# Fitting a Minibinder to a GyrI-like Domain, Edit by Edit

A strand tryptophan, with two more strand aromatics and an arginine for company, gave this binding site its character. Around it were a largely greasy helical surface and loops carrying acidic residues. The target was a GyrI-like domain-containing protein from Bacteroidota; the binder was a 64-residue helical minibinder.

Target sequence: MANYKAVISENAEKPYAALRREVAQQEIPNEIPPLVDVLLNLLQEANIKPNGECFFRYISCSNDGQMVIEAGFPVEKVDLKSEIIQFGSFPEGKYLSVIHDGDYGNLIEAHKYLENYAKTNNLTLDESKTESGVVWGSRAEIYLTEPDLTPIEDWKTEVSFLLK

Starting binder sequence: MEIVDEFVKNVENEEDAKKAYSDLFDYLMENISDDDDDDDPFYTIIKLFAFFYYAYRLIKRKLQ

This is the structural model for those sequences.
């Protein structure tokens, strides 16, 4: 029996560096996963050190499946402008989150669990739904383990939603 | 995720990798469950992304 344990936390603003892309489903294999290494190389060249785990933040999804996604790493706040690197943050606020243990081929279950948890407990997700799609305040997957270096049964992935 | 291992096991170069990504994508689109009551395209993306992130990490290690 899968037992998710929802956590509600007050989080301080967490600065990050990311690469942002707009992609269709077909583009995901070639465009999104490599961004982690592209970003790491750019950060190394800029002498910026990650201080946390890599994440993928879902910014928006259109009704036809066009996605805006950021792939990133937490970093110390910098006052640098870049045409390539997005320096942003996970906003200060309340977050609803869960740790998904094991094979993240089932990560959709964590997303559905949190959505149902919010509905059942009268919590409002920070999201804007329109006739053209959805935009999230923060909806992210944080990969707490390295999947190519960790047995599947030991994988841990955090799914985190900003609340209003 | 065992299916990803099968698609990438014989990858030796970038051309093999591109074919493996394409083949995996076609396989998943044919075999990913459609018994979800939601027609939300976002859920389709969430299901797919995990497989390709794992595939990327495996292939990167093999080609290093």

The tryptophan is target Trp136, and its neighbors in the site include Phe56, Tyr58 and Arg139. Most of the starting binder's contacts came from its third helix. There, binder Phe42 met Trp136, Tyr43 hydrogen-bonded to target Glu115, and Arg57 and Lys60 paired with target acids. Every structure here was modelled, and whether an edit helped or hurt binding was likewise computed, never tested by experiment.

Each round placed a pair of edits on the working design, the best version so far. Only a pair predicted to improve binding was carried forward.

## Round 1: F49I/Y54F

With F49I/Y54F in place, the binder was predicted to outbind the starting design, so both edits were carried forward. Phe49, on helix 3, had touched target Ile28, Ile32, Pro33, Phe56 and Tyr143. Ile49 kept Ile28, Ile32 and Phe56, and reached Tyr58 instead of the other two. At position 54, also on helix 3, the ring stayed against Pro147 and Trp155 without its hydroxyl. A compact aliphatic side chain may have suited the greasy surface near 49, but the pair was not separated.

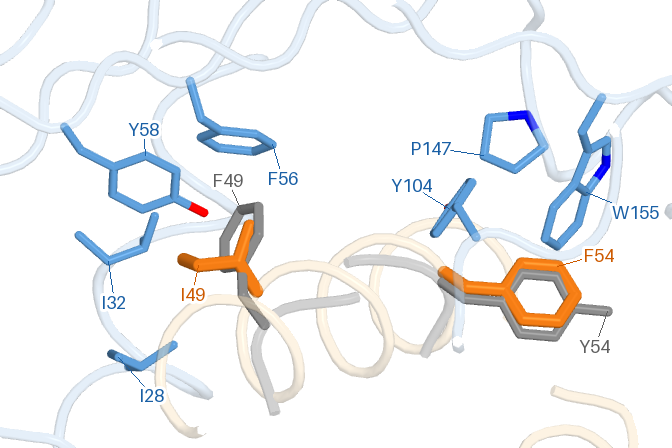
Close-up of F49I and Y54F, with the old side chains in gray, the new ones in orange, and target residues Ile28, Ile32, Phe56, Tyr58, Tyr104, Pro147 and Trp155 in blue. The close-ups each come from a single predicted structure, whose polar contacts are dashed; the text goes by what most predictions agree on, which may be fewer bonds.

## Round 2: D37Q/T44S

It was the D37Q/T44S variant whose binding was modelled next, and it came out on par with the working design, which stayed unchanged. Binder Asp37, in a loop, had only brushed target Lys112, and Gln37 made no lasting contact. On helix 3, Thr44 had rested on target Gln25, where Ser44 kept just a marginal touch. Binder Phe25 and Ile45 also lost Gln25. These contacts were probably too peripheral to matter much.

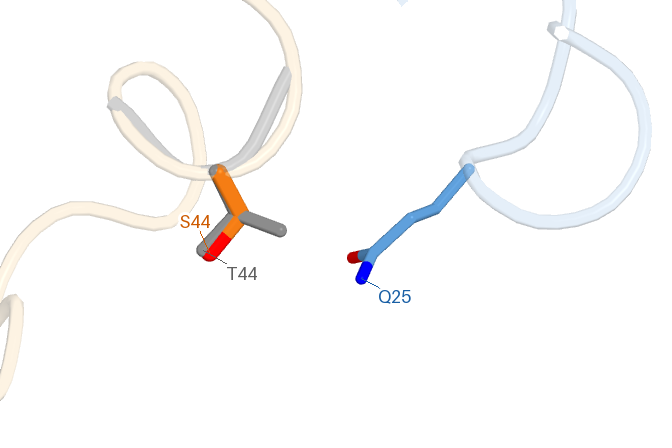
Close-up of T44S beside target Gln25.

## Round 3: E14K/F42L

Introducing E14K/F42L was predicted to raise binding to the target, and the pair joined the working design. Position 14, on helix 2, touched nothing on the target before or after. On helix 3, Leu42 kept Phe42's contacts with Tyr58, Trp136 and Arg139 but gave up Met67. Leucine's smaller side chain may have fitted better there, though the contacts alone do not explain the gain, nor do they show whether E14K contributed.

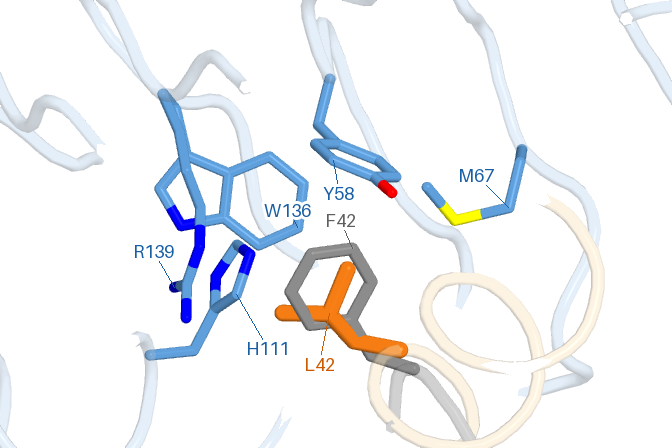
Close-up of F42L with target residues Tyr58, Met67, His111, Trp136 and Arg139.

## Round 4: F25Y/L48R

Binding was examined for the F25Y/L48R variant, and the predicted result was a loss relative to the working design; neither edit was kept. On helix 2, Tyr25 held on to target Pro29 but lost Gln26. On helix 3, Leu48 had lain against Gln25 and Ile28. Arg48 gave up Ile28, while its side chain hydrogen-bonded to the backbone of Gln25. That new bond may not have repaid the cost of placing a charge where a greasy side chain had met Ile28.

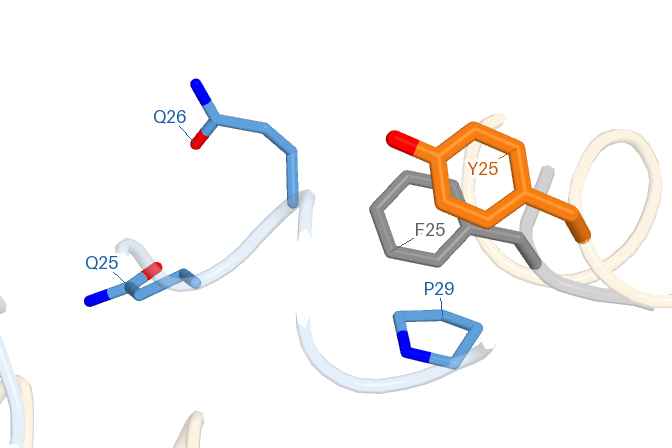
Close-up of F25Y with target residues Gln25, Gln26 and Pro29.

## Round 5: L58F/K60S

The L58F/K60S variant was a drop: it was predicted to bind the target worse, and the working design stood. Both positions lie on helix 3. Leu58 had touched target Asp148, and Phe58 found no steady partner. Lys60 had formed a salt bridge with target Asp37, and Ser60 made no steady contact at all. Losing that charge pairing is a likely part of the cost.

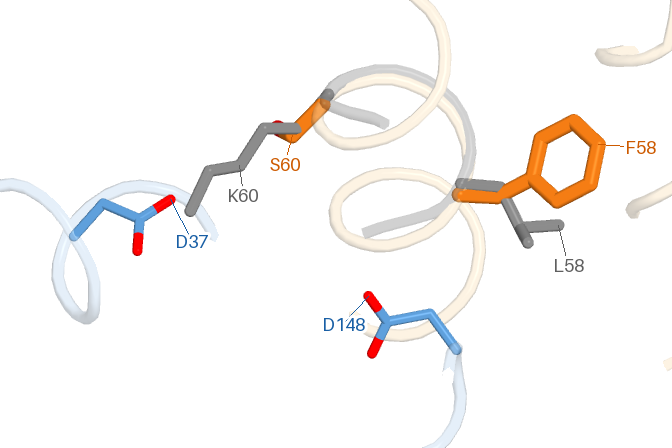
Close-up of L58F and K60S with target residues Asp37 and Asp148.

## Round 6: L42K/F54I

As a result of L42K/F54I, predicted affinity decreased, and the pair was set aside. Lys42 gained a salt bridge with target Glu115 and a contact with Cys61, and it kept Trp136 and Arg139, but it lost Tyr58. Ile54 stayed on Trp155 and swapped Pro147 for Tyr104. One plausible problem is that Lys42 put a positive charge close to Arg139, which is also positive.

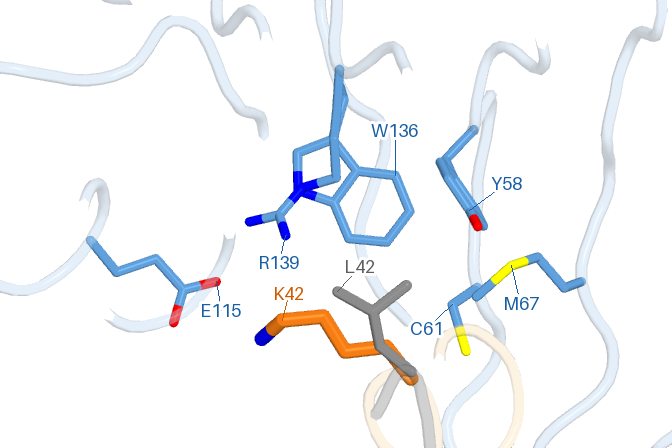
Close-up of L42K with target residues Tyr58, Cys61, Met67, Glu115, Trp136 and Arg139.

## Round 7: I45V/A50L

With I45V/A50L in place, the binder appeared, by prediction, to underperform the working design, which was retained. Val45, on helix 3, kept Gln25 and Met67 and exchanged Ile28 for Gly65. Further along the helix, Ala50 had touched Tyr104; the larger Leu50 met Leu107 and Ile108 instead. Binder Met1 meanwhile lost its packing against Asp103, Tyr104 and Trp155. The added bulk at 50 may have disturbed the fit nearby.

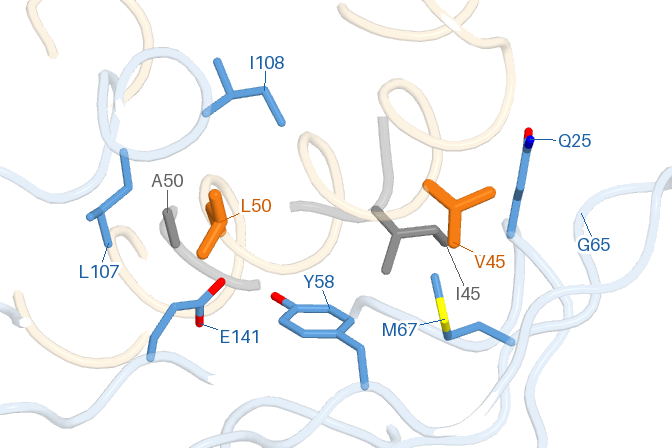
Close-up of I45V and A50L with target residues Gln25, Tyr58, Gly65, Met67, Leu107, Ile108 and Glu141.

## Round 8: Y43D/L48M

It was the Y43D/L48M variant whose binding was modelled here, and it was weaker than that of the working design, so neither edit was adopted. Tyr43, on helix 3, had packed against Ile108 and Lys112 and hydrogen-bonded to Glu115. Asp43 kept Ile108 and gained a salt bridge with Lys112, but lost the bond to Glu115. Met48 kept Ile28 and lost Gln25. A negative side chain was probably a poor substitute for tyrosine near the negative Glu115.

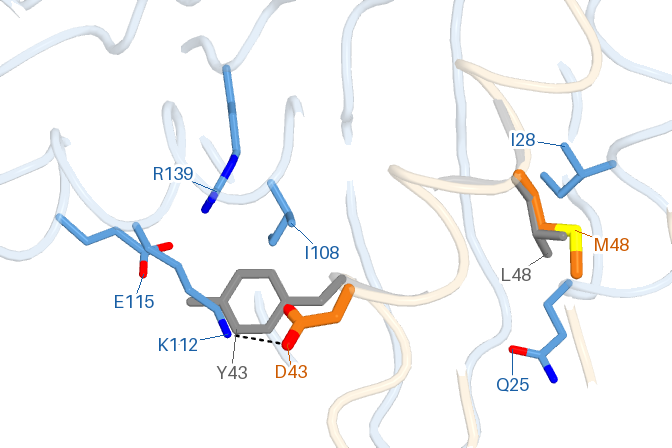
Close-up of Y43D and L48M with target residues Gln25, Ile28, Ile108, Lys112, Glu115 and Arg139.

## Round 9: T44H/L58A

Introducing T44H/L58A was predicted to lower binding to the target, and the working design carried on unaltered. His44 still touched Gln25, as Thr44 had. Ala58 lost Leu58's contact with Asp148, perhaps simply because it is shorter. Elsewhere, binder Met1 lost Trp155 and Ile46 lost Leu107. The two edits' shares of the loss cannot be told apart.

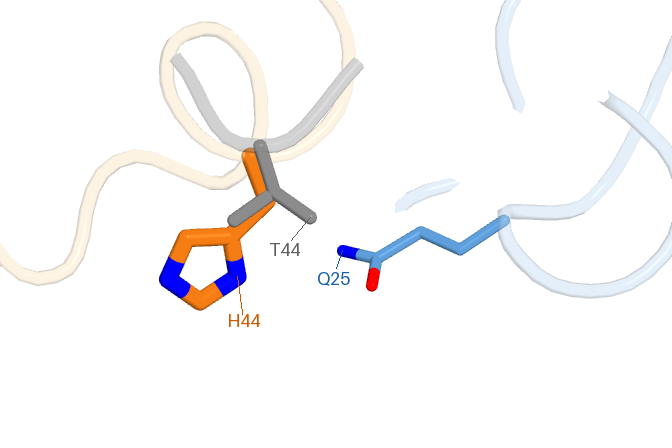
Close-up of T44H beside target Gln25.

## Round 10: D5I/I45S

Binding was examined for the D5I/I45S variant, and the prediction was a gain over the working design; both edits were carried forward. Ile5, on helix 1, made a glancing contact with Ile152 where Asp5 had made none. Ile45 had packed against Gln25, Ile28 and Met67, whereas Ser45 kept only Gln25, now through a hydrogen bond. Elsewhere, binder Tyr21 reached Asn30, and binder Asp37 formed a salt bridge with Lys112. A small polar side chain may suit the polar Gln25, but D5I could have contributed too.

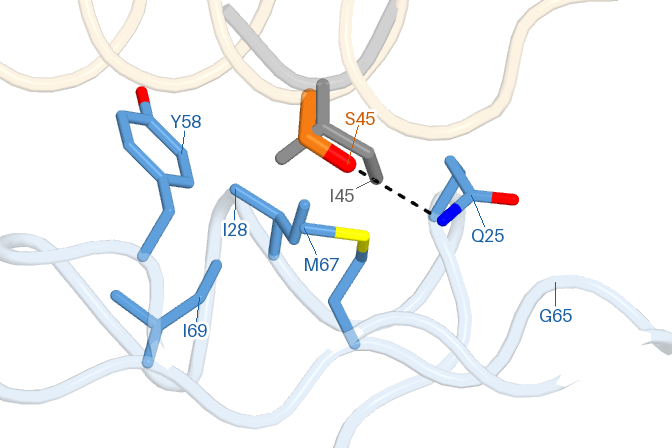
Close-up of I45S with target residues Gln25, Ile28, Tyr58, Gly65, Met67 and Ile69.

## Round 11: T44V/F52M

The T44V/F52M variant showed no gain and no loss in predicted binding, so the working design was left as it was. Val44 kept Thr44's contact with Gln25, and Met52, on helix 3, kept Phe52's contact with Pro29. Binder Tyr21 traded Asn30 for a side-chain hydrogen bond to the backbone of Pro29. Methionine, like phenylalanine, is large and nonpolar, which may be all that Pro29 required.

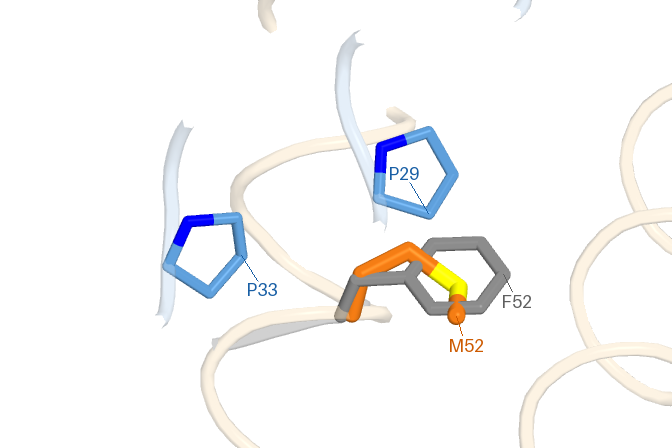
Close-up of F52M with target residues Pro29 and Pro33.

## Round 12: S45F/I46W

As a result of S45F/I46W, affinity was predicted to decrease, and the pair was not kept. Phe45 packed against Ala24, Gln25, Ile28 and Met67, but Ser45's hydrogen bond to Gln25 was gone. Trp46 held Tyr58 and His111 and added Arg139, while losing Leu107 and Ile108. The binder's Asp37–Lys112 salt bridge also disappeared. Two large aromatic side chains, side by side in sequence, may have been too bulky here, even with new contacts.

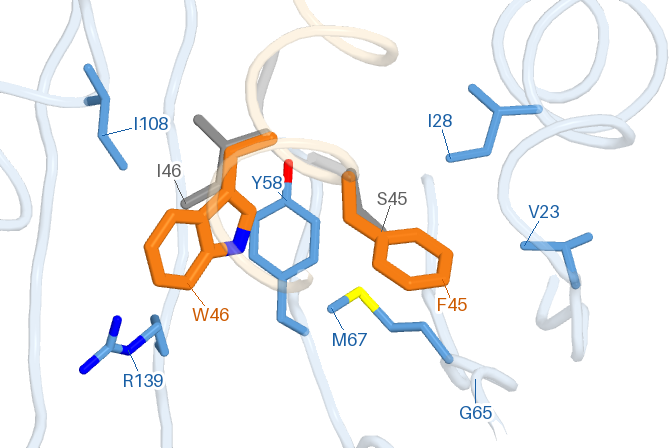
Close-up of S45F and I46W with target residues Val23, Ile28, Tyr58, Gly65, Met67, Ile108 and Arg139.

## Round 13: L42V/A50I

With L42V/A50I in place, the binder was predicted to underperform the working design, which remained in use. Val42 kept Trp136 and picked up Cys61, but lost Tyr58 and Arg139. Ile50 kept Tyr104 and added Leu107, Ile108 and Glu141. Met1 again lost its packing against Asp103, Tyr104 and Trp155, as it had with A50L. Extra bulk at 50 is thus a reasonable suspect, with the shorter Val42 another.

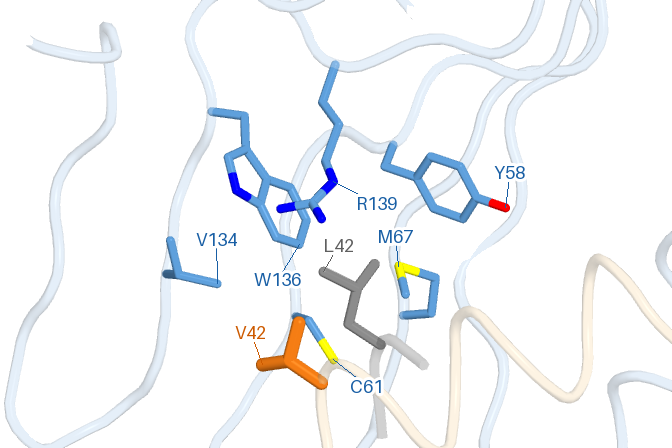
Close-up of L42V with target residues Tyr58, Cys61, Met67, Val134, Trp136 and Arg139.

## Round 14: K18E/E30K

It was the K18E/E30K variant whose binding was modelled next, and it was on par with that of the working design, which did not change. Both positions are on helix 2, and neither touched the target before or after. The swap also left the binder's net charge the same. Lys47 lost its contact with Ile108, with no visible effect on the prediction.

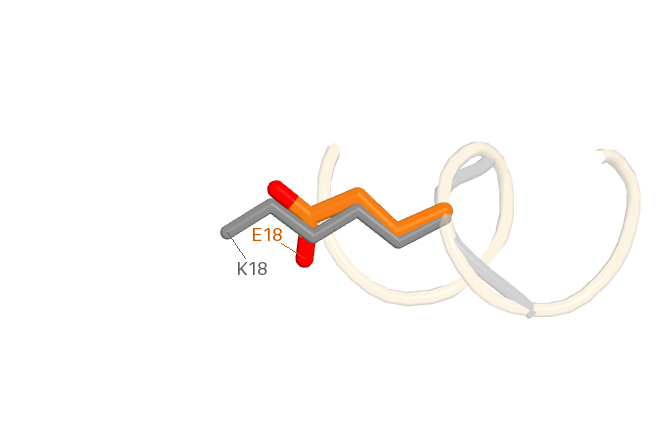
Close-up of K18E, with no target residue near enough to be drawn.

## Round 15: F54Y/R57K

Introducing F54Y/R57K was predicted to leave binding intact, and the working design was kept. Tyr54 touched Pro147 and Trp155 just as Phe54 had. On helix 3, Arg57 had bridged both Glu146 and Asp148; Lys57 kept the salt bridge with Glu146 and still packed against Asp148. Retaining a positive charge beside these acids may have been enough.

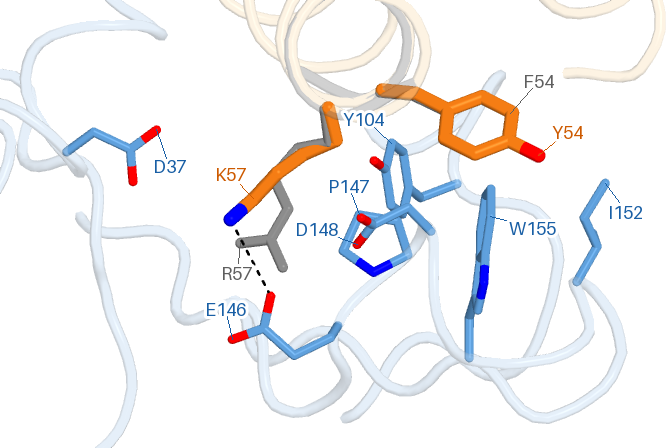
Close-up of F54Y and R57K with target residues Asp37, Tyr104, Glu146, Pro147, Asp148, Ile152 and Trp155.

## Round 16: F52M/F54Y

Binding was examined for the F52M/F54Y variant, and the prediction was parity with the working design, so neither edit was taken up. Met52 kept Pro29, and Tyr54 kept Pro147 and Trp155. Ser45 lost its hydrogen bond to Gln25, while the backbone of binder Pro41 gained one to the same residue. Both replacements stayed large and mostly nonpolar, which may explain the tie.

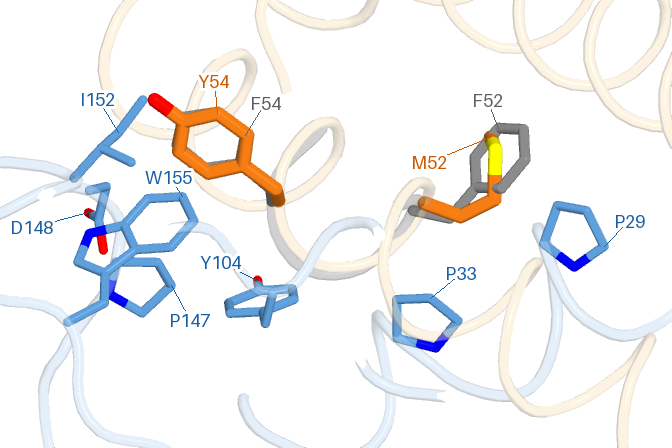
Close-up of F52M and F54Y with target residues Pro29, Pro33, Tyr104, Pro147, Asp148, Ile152 and Trp155.

## The final design

The best design overall was the one from round 10, carrying D5I, E14K, F42L, I45S, F49I and Y54F. It was predicted to bind far better than the starting binder.

Final binder sequence: MEIVIEFVKNVENKEDAKKAYSDLFDYLMENISDDDDDDDPLYTSIKLIAFFYFAYRLIKRKLQ

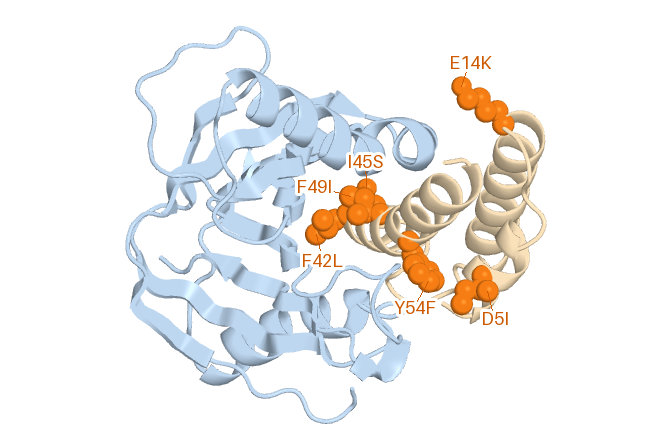
The whole final complex, with the target in pale blue, the binder in pale orange, and the side chains that differ from the start as orange spheres.

## What this target wants from a binder

The predictions favored a third helix that carries most of the interface, with a different kind of side chain at each stretch.

Near Tyr58 and Trp136, they favored leucine at binder position 42. Phenylalanine, lysine and valine all appeared in weaker designs, though always alongside a second edit. Isoleucine at 49 came with a gain among Ile28, Ile32 and Phe56. Position 54 wanted an aromatic ring against Pro147 and Trp155: phenylalanine and tyrosine looked interchangeable in later rounds, while isoleucine came with a loss. At 52, phenylalanine or methionine served equally well against Pro29.

Near Gln25, serine at 45 was part of a gain, and the designs with isoleucine, valine or phenylalanine there were weaker. Its hydrogen bond did not look essential, since losing it in round 16 cost nothing visible. Position 44 tolerated serine and valine.

Charge mattered at the acidic edge. A positive side chain at 57 suited Glu146 and Asp148, and lysine at 60 suited target Asp37. Tyrosine at 43 looked worth keeping beside Lys112 and Glu115.

The predictions advised against bulk at 50, where alanine outdid leucine and isoleucine in mixed pairs, and against a positive charge at 42 near Arg139. They also gave reason for caution about charge at 48, large aromatics at 45 and 46, and changes to Leu58. Because the edits came in pairs, most of these lessons are leads to test one at a time. The broadest is that more contacts did not reliably mean stronger predicted binding.